The starting design is an antibody Fv set against a largely helical face of a LysR-family helix-turn-helix regulatory protein from Bacillales. All structures and outcomes described here are computed, not measured.

Target sequence: MELRHLKTFRTVAKRGGFTRAGEELGYAQSTITSHIHALEEELGSPLFDRLGKRTVLTEAGQRLLPYAEEMDRLSREAAETVVTEETPSGPLRIGAPESLLVYRLPTILYEYR

Starting design: VH: EVQLVESGGGLIQPGGSLRLSCAASGLTISFHDISWVRQAPGKGLEWVSVIGVLGRIHYADSVKGRFTISRDNSKNTLYLQMNSLRAEDTAVYYCARMSFPNPSWGQGTLVTVSS VL: DIQMTQSPSSLSASVGDRVTITCQASQDIESYLNWYQQKPGKAPKLLIYDASNLQTGVPSRFSGSGSGTDFTFTISSLQPEDIATYYCQQDYSAPYTFGQGTRLEIK

In silico complex, binder last:
């Protein structure tokens, strides 16, 4: 499960459509669709349904949304911590923000239960 | 139908303790961020506390160290333990799922802190 | 803590008027700003989330705009049932503070 796919999911849910989410995130609609399909494949359930022209959350989508919101909050907190502290050595500084998000975020989520 | 029903309010002296309950039906409290929000008579809304889906807890500064939020998933009930109560804690206390897409609020329970 | 300052604190307007309420955050909150309506004796009701998104079932005369620190809530044509107190609230960072409220009355 990737954080960027969850961000796409949140944005589609809140904007009520794939096109509006693409506009906000700066992604082509095909990228939005790919992110949502990847999540749905991984979770084994559709997250959105069609109701006429509207895109609405399924029951599974409604259950996922609070988790996606909490992971977004933690991601922001983690990024703020890295930005406000000096990072030693050049090689570590080049990779540190992504390495922190890739390796540390699951640990932070677990500890903040 | 989703319902959140607060109880446990009443009259208490300053320095006393009180525990509020929020019984939920039609939703599972562990699947949602559930908050306490209070409103002193004739005053505005004040956010008090939240427990999130990952169990993370936050408090307003005015209650930190005195109030404890918790939940009992087997009873589908949220609690607010209020210790060292002060006159300024006098308010109607609401239990709420505040978030899009399906916000839900209880009717509120009155806590009066008075000598 | 992020302080939310609403303006005005009270407002009188006629049916059909355009009503505008502003909310200012003490720091950048991006678009993490909600608007609530509260009628006397009732729990608050969410109208607008993420600054500009209309909650399901809310009439289209209600709208919100803004980002960063300055936010605006608008009723395009005031109706008698819109008598209430209106609150902004940020959910960018805990504690998730409310504004002081704007009491709206009909002339």
């Amino acid at each position: 499960m990737e954080l960027r796919h969850l961000k796409t999911f949140r944005t589609v849910a809140k904007r009520g459509g794939f096109t509006r989410a693409g506009e906000e995130l700066g992604y082509a609609q095909s990228t939005i669709t790919s992110h949502i399909h990847a999540l749905e494949e991984e979770l084994g359930s559709p997250l959105f349904d069609r109701l006429g022209k509207r895109t609405v959350l399924t029951e599974a989508g409604q259950r996922l949304l609070p988790y996606a919101e909490e992971m977004d909050r933690l991601s922001r907190e983690a990024a703020e911590t890295v930005v406000t502290e000096e990072t030693p050595s050049g090689p570590l500084r080049i990779g540190a923000p992504e390495s922190l998000l890739v390796y540390r975020l699951p640990t932070i989520l677990y500890e903040y239960r | 139908e989703v319902q959140l029903v607060e109880s446990g309010g009443g009259l208490i002296q300053p320095g006393g303790s009180l525990r509020l309950s929020c019984a939920a039906s039609g939703l599972t409290i562990s699947f949602h961020d559930i908050s306490w929000v209070r409103q002193a008579p004739g005053k505005g809304l004040e956010w008090v506390s939240v427990i999130g889906v990952l169990g993370r807890i936050h408090y307003a500064d005015s209650v930190k160290g005195r109030f404890t939020i918790s939940r009992d998933n087997s009873k589908n009930t949220l609690y607010l333990q209020m210790n060292s109560l002060r006159a300024e804690d006098t308010a109607v206390y609401y239990c709420a799922r505040m978030s899009f897409p399906n916000p839900s609020w209880g009717q509120g329970t009155l806590v009066t802190v008075s000598s | 803590d992020i302080q939310m300052t609403q303006s005005p604190s009270s407002l009188s307007a006629s049916v059909g008027d355009r009503v505008t309420i502003t909310c200012q955050a003490s720091q950048d909150i991006e678009s993490y700003l909600n608007w609530y309506q509260q009628k006397p004796g009732k729990a608050p009701k969410l109208l607008i989330y993420d600054a500009s998104n209309l909650q399901t079932g809310v009439p289209s005369r209600f709208s919100g705009s803004g980002s960063g620190t300055d936010f605006t809530f608008t009723i395009s044509s005031l109706q008698p049932e819109d008598i209430a107190t209106y609150y902004c609230q940020q959910d960018y960072s805990a504690p998730y503070t409310f504004g002081q409220g704007t009491r709206l009355e009909i002339k």

Numbering is sequential along each chain rather than by an antibody scheme. The first two heavy-chain loops follow the target helix from Arg63 to Glu77, while the third meets a patch around target Ala13, Leu57 and Leu65. The light chain faces mostly basic target residues, including Arg10, Lys14, Arg15 and Arg76. Each design is made from, and compared with, the best so far, called the baseline.

## Design 1: heavy-chain 100

When heavy-chain Phe100Met is modeled, the complex is strongly destabilized. The phenylalanine rests against target Ala13, Lys14 and Leu65, whereas the variant cannot be placed reliably. A flexible methionine may be a poor substitute for the broad, rigid ring.

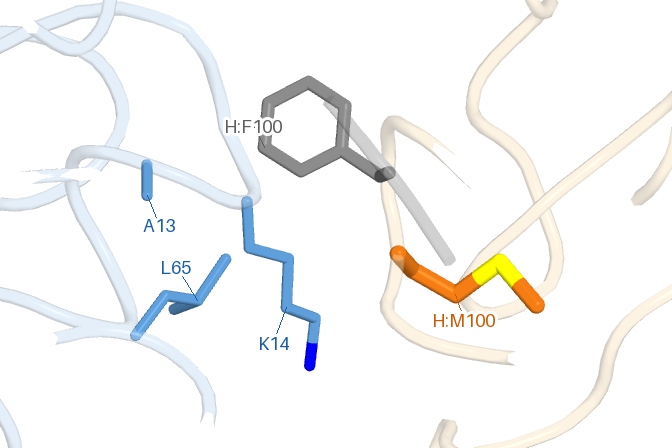
Heavy-chain Phe100Met, with the old side chain gray, the new one orange, and target Ala13, Lys14 and Leu65 blue. Dashes in these pictures mark polar contacts in a single prediction; the discussion ignores those that don't recur across predictions.

## Design 2: heavy-chain 56, light-chain 49 and 50

The variant with heavy-chain Arg56His and light-chain Tyr49Leu and Asp50Glu is predicted to bind far less favorably than the baseline. The arginine forms salt bridges with target Glu70 and Glu77. The tyrosine hydrogen-bonds to the backbone of target Lys14, and the aspartate pairs with its charge. No dependable binding mode emerges, and the loss cannot be assigned to one edit.

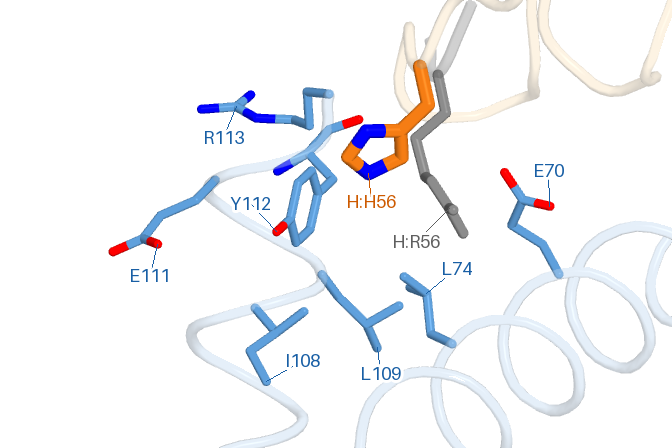
Heavy-chain Arg56His, overlaid on the baseline pose, with target residues including Glu70 and Leu74.

## Design 3: light-chain 32

With light-chain Tyr32Arg, the antibody is predicted to bind more tightly. The tyrosine's hydrogen bonds to target Arg10 and Asp72, and its packing against Arg76, give way to salt bridges with target Glu69 and Asp72. These seem to outweigh the nearby positive charges of target Arg10, Lys14, Arg73 and Arg76. Target Arg73 also gains a backbone hydrogen bond with light-chain Asp91 and contact with light-chain Tyr96. The edit is carried forward.

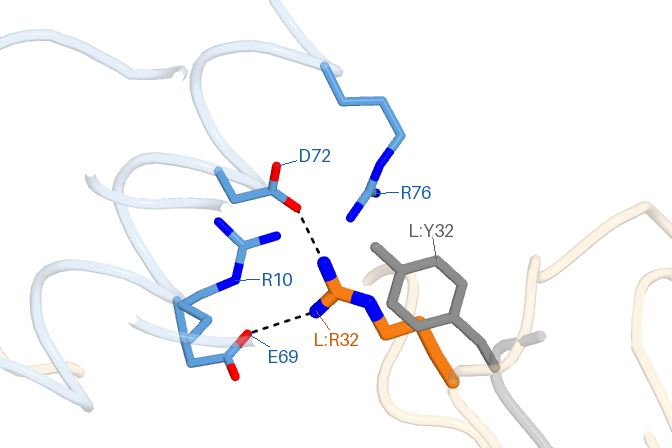
Light-chain Tyr32Arg with target Arg10, Glu69, Asp72 and Arg76.

## Design 4: heavy-chain 52 and 100, light-chain 96

In the calculations, heavy-chain Gly52Arg and Phe100Leu with light-chain Tyr96Gln appear to compromise binding. The new arginine pairs with target Glu70, which glycine hardly reached, but also lies against the like-charged Arg73. The leucine only grazes target Lys14 and Leu65, the glutamine loses the tyrosine's contact with target Arg73, and the antibody shifts. Lost aromatic packing plausibly costs more than the salt bridge returns.

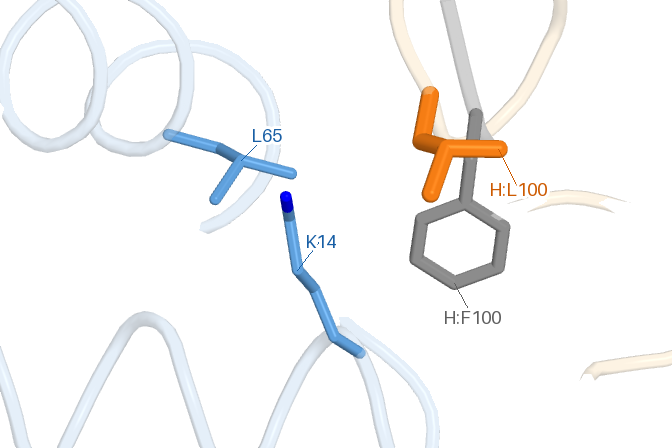
Heavy-chain Phe100Leu with target Lys14 and Leu65, the old binder overlaid on the new pose.

## Design 5: heavy-chain 57, light-chain 53

Here heavy-chain Ile57Thr and light-chain Asn53Thr lower predicted binding. Heavy-chain position 57 makes no lasting target contact in either form. The light-chain threonine keeps the asparagine's hydrogen bond to target Arg15 but not its packing, and the backbone bond between light-chain Asp91 and target Arg73 disappears. These losses may contribute, although an indirect effect of the heavy-chain edit remains possible.

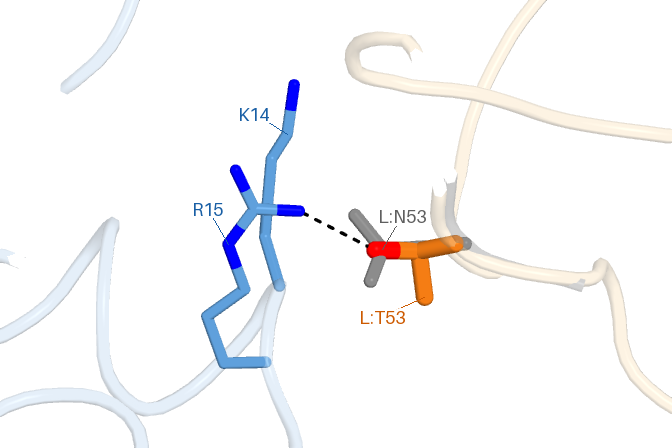
Light-chain Asn53Thr with target Lys14 and Arg15.

## Design 6: heavy-chain 54, light-chain 52

The expected effect of heavy-chain Leu54Arg and light-chain Ser52Arg on affinity is severely detrimental. The leucine lies against target Tyr67 and Glu70, and the serine brushes target Arg15. The variant has no trustworthy placement, so any explanation is tentative: one edit puts charge into a packing site, and the other brings positive charge toward a basic patch.

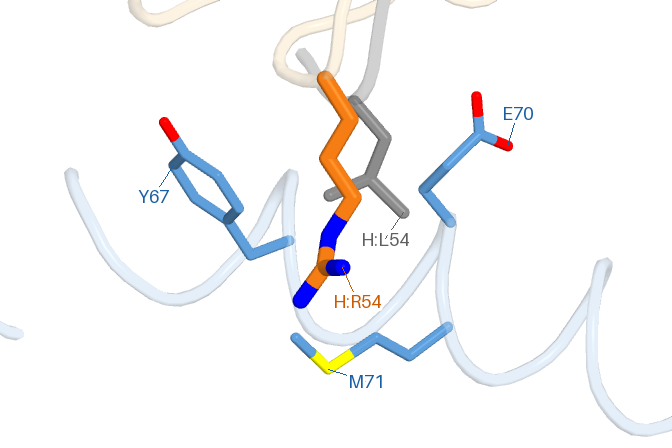
Heavy-chain Leu54Arg, overlaid on the baseline pose, with target Tyr67, Glu70 and Met71.

## Design 7: heavy-chain 53 and 56

When heavy-chain Val53Leu and Arg56Lys are modeled, the complex is destabilized. Leucine meets target Pro66 and Tyr67 as valine does. Lysine retains the salt bridge to target Glu70 but loses Glu77 and Leu74, and sits near the positive Arg73, which no longer contacts light-chain Tyr96. This suggests that arginine's reach and forked tip matter beyond its charge, though the edits are not separated.

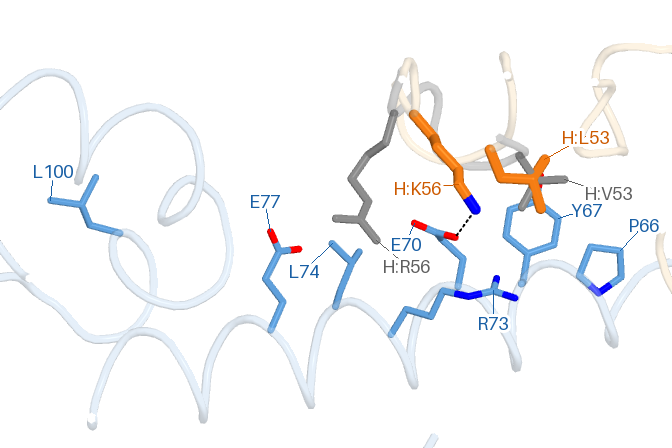
Heavy-chain Arg56Lys and Val53Leu with target residues including Pro66, Tyr67, Glu70 and Glu77.

## Design 8: heavy-chain 52 and 56, light-chain 53

In the modeled complex, the variant with heavy-chain Gly52Asp and Arg56Val and light-chain Asn53Leu binds far less favorably than the baseline. Its orientation is too uncertain to assign contacts. Chemically, valine cannot replace the salt bridges to target Glu70 and Glu77, aspartate could repel Glu70, and a leucine side chain cannot hydrogen-bond to target Arg15.

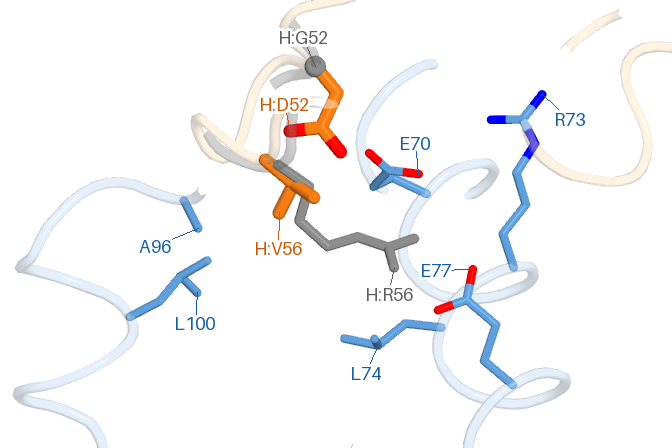
Heavy-chain Arg56Val and Gly52Asp, overlaid on the baseline pose, with target residues including Glu70, Arg73 and Glu77.

## Design 9: heavy-chain 31 and 101

With heavy-chain Phe31Tyr and Pro101Leu, predicted binding tightens. Either aromatic ring lies against target Arg63. The baseline proline only skims target Leu57 and Leu65, whereas leucine settles against both and against Gln62. Fuller coverage of this largely nonpolar patch is a likely explanation, but neither edit is tested alone. Both enter the baseline.

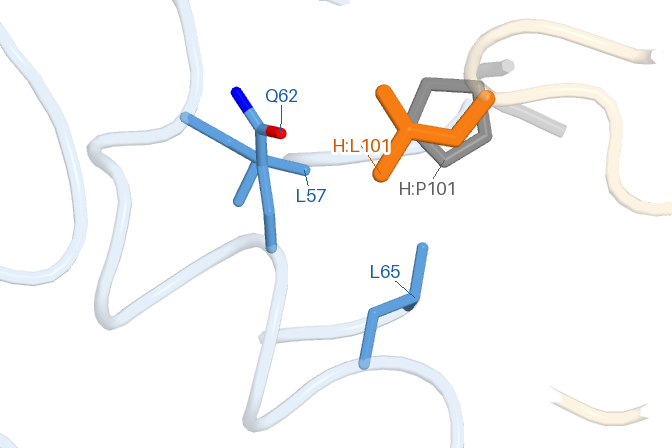
Heavy-chain Pro101Leu with target Leu57, Gln62 and Leu65.

## Design 10: heavy-chain 31, 52 and 54

As computed, heavy-chain Tyr31His, Gly52Tyr and Leu54Thr appear to boost binding. Histidine preserves the contact with target Arg63, and the new tyrosine packs against target Glu70 and Arg73, where glycine offered no stable contact. Threonine keeps the leucine's contacts with target Tyr67 and Glu70 and adds a hydrogen bond to the latter. Together these gains seem to outweigh two changes at target Arg73, which loses its contacts with light-chain Tyr96 and now lies near heavy-chain Arg56. All three edits are kept.

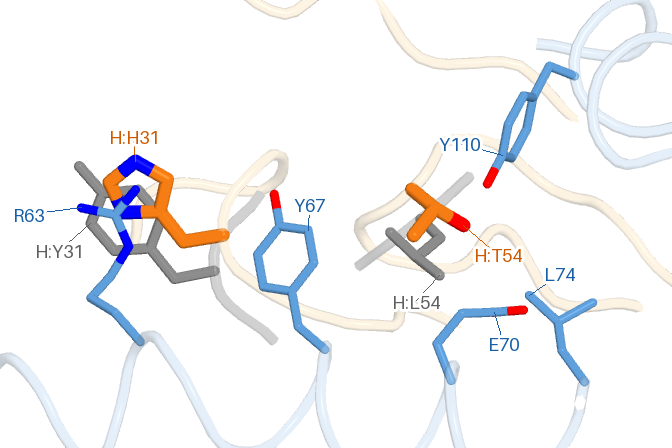
Heavy-chain Leu54Thr and Tyr31His with target residues including Arg63, Tyr67 and Glu70.

## Design 11: heavy-chain 53, light-chain 49

Here heavy-chain Val53Phe and light-chain Tyr49Trp sharply lower predicted binding. Phenylalanine still meets target Pro66 and Tyr67, and tryptophan still meets target Lys14, though without the tyrosine's hydrogen bond. The antibody shifts, perhaps to accommodate the added bulk, and heavy-chain His31, Tyr52 and Thr54 lose their packing against target Arg63, Glu70 and Tyr67, respectively. New polar contacts with target Lys7, Glu77 and Glu80 evidently do not compensate.

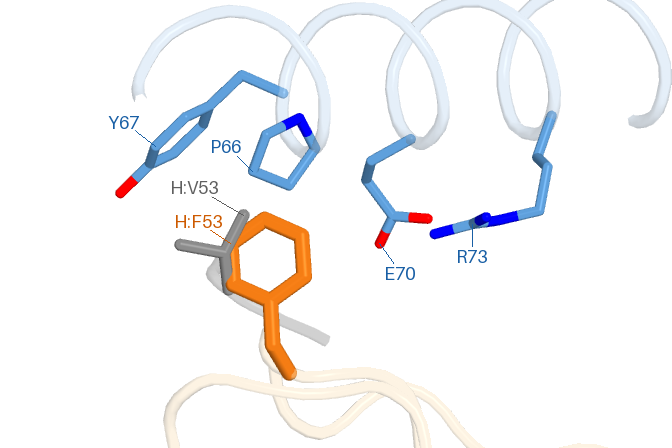
Heavy-chain Val53Phe with target Pro66, Tyr67, Glu70 and Arg73.

## Design 12: heavy-chain 56

Heavy-chain Arg56Tyr is expected to be highly detrimental to affinity. The arginine bridges target Glu70 and Glu77 and leans on Leu74, and with a neutral ring in its place no convincing complex is found. This lone edit is the clearest sign that the arginine matters, probably through its salt bridges.

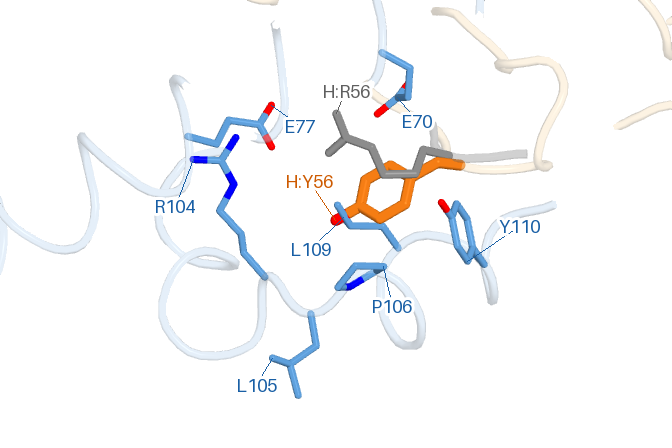
Heavy-chain Arg56Tyr, overlaid on the baseline pose, with target residues including Glu70 and Glu77.

## Design 13: heavy-chain 100, light-chain 50 and 92

When heavy-chain Phe100Pro is modeled with light-chain Asp50Thr and Tyr92Gln, the complex is greatly destabilized. The edits remove the ring covering target Ala13, Lys14 and Leu65, the charge now paired with target Lys14 and Arg15, and the ring against target Arg76. The variant cannot be positioned with confidence, and any of these losses could be responsible.

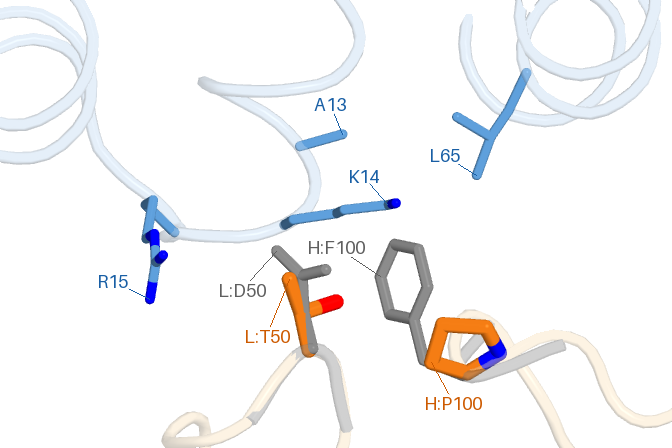
Heavy-chain Phe100Pro and light-chain Asp50Thr, overlaid on the baseline pose, with target Ala13, Lys14, Arg15 and Leu65.

## Design 14: heavy-chain 52 and 59

The variant with heavy-chain Tyr52Phe and Tyr59Leu is predicted to bind about as favorably as the baseline. Phenylalanine keeps the packing against target Glu70 and Arg73, suggesting that the hydroxyl is dispensable. Neither residue at heavy-chain 59 engages the target consistently. The edits are not retained.

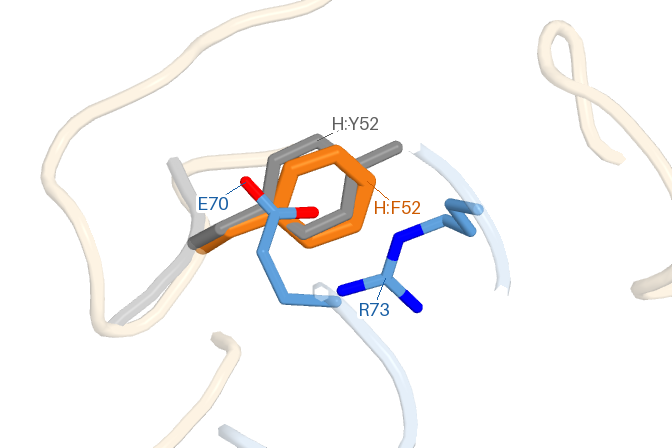
Heavy-chain Tyr52Phe with target Glu70 and Arg73.

## Design 15: heavy-chain 53, light-chain 50

With heavy-chain Val53Phe and light-chain Asp50Thr, the antibody is predicted to bind far more loosely. Neither new residue holds a target contact, so the valine's packing against target Pro66 and Tyr67 and the aspartate's salt bridges to target Lys14 and Arg15 are gone. The antibody moves, also losing heavy-chain contacts with target Arg63, Tyr67 and Ala13. Each edit has appeared in another much poorer design, but never alone.

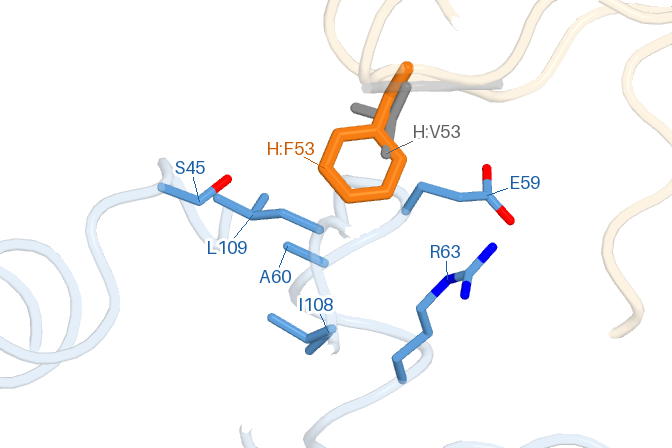
Heavy-chain Val53Phe with target residues including Glu59, Ala60 and Arg63, the old binder overlaid on the new pose.

## Design 16: heavy-chain 101, light-chain 96

In the predictions, heavy-chain Leu101Gln with light-chain Tyr96Phe appears roughly neutral. Glutamine keeps contact with target Leu57 but gives up Gln62 and Leu65, while either light-chain ring only brushes target Arg73. The contacts do not explain why the lost packing costs so little, which cautions against crediting leucine alone in Design 9. The baseline is unchanged.

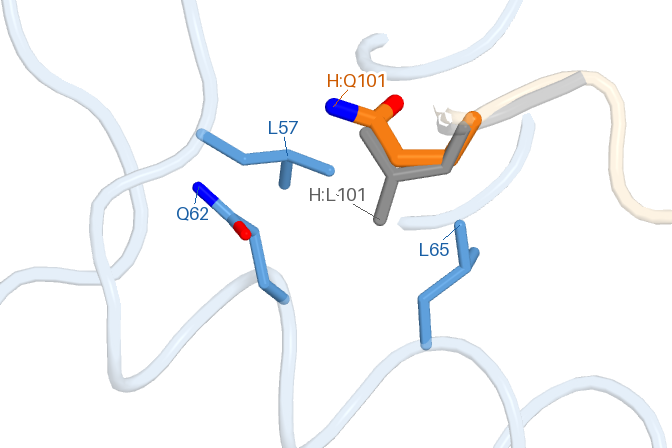
Heavy-chain Leu101Gln with target Leu57, Gln62 and Leu65.

## The final design and what the target favors

Design 10 is the best overall, with a confidently modeled interface and far better predicted binding than the start. Relative to the starting sequence, it carries light-chain Tyr32Arg and heavy-chain Phe31His, Gly52Tyr, Leu54Thr and Pro101Leu.

Final design: VH: EVQLVESGGGLIQPGGSLRLSCAASGLTISHHDISWVRQAPGKGLEWVSVIYVTGRIHYADSVKGRFTISRDNSKNTLYLQMNSLRAEDTAVYYCARMSFLNPSWGQGTLVTVSS VL: DIQMTQSPSSLSASVGDRVTITCQASQDIESRLNWYQQKPGKAPKLLIYDASNLQTGVPSRFSGSGSGTDFTFTISSLQPEDIATYYCQQDYSAPYTFGQGTRLEIK

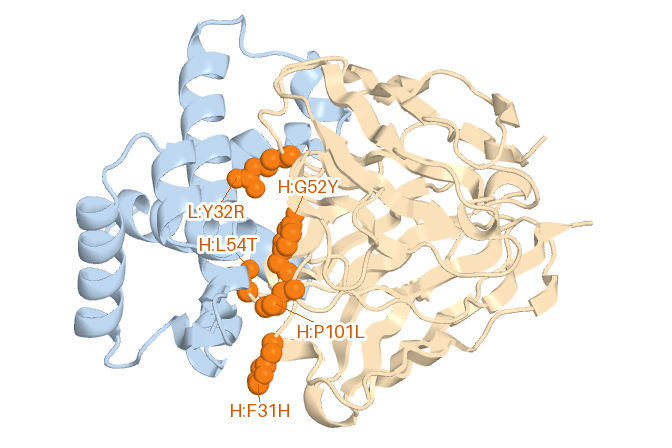
The final complex, with the target pale blue, the binder pale orange and side chains that differ from the start as orange spheres.

The predictions most clearly favor arginines that span pairs of acidic residues on the target helix: heavy-chain 56 for target Glu70 and Glu77, and light-chain 32 for target Glu69 and Asp72. They also favor phenylalanine at heavy-chain 100, over target Ala13, Lys14 and Leu65. A single-edit design supports each preference.

Combined edits point less firmly to an aromatic ring at heavy-chain 52, a compact valine at 53, a small hydrogen-bonding residue at 54, and leucine or glutamine at 101. Heavy-chain 31 accommodates several rings against target Arg63. Around target Lys14 and Arg15, the predictions favor keeping the hydrogen bonds and negative charge supplied by light-chain Tyr49, Asp50 and Asn53.

They disfavor replacing heavy-chain Arg56 or Phe100, even conservatively. More tentatively, they also disfavor added bulk at heavy-chain 53 and arginine at heavy-chain 52 or 54 or light-chain 52. On this surface of mixed charges, a nearby acidic partner alone does not appear to be enough to make added positive charge worthwhile.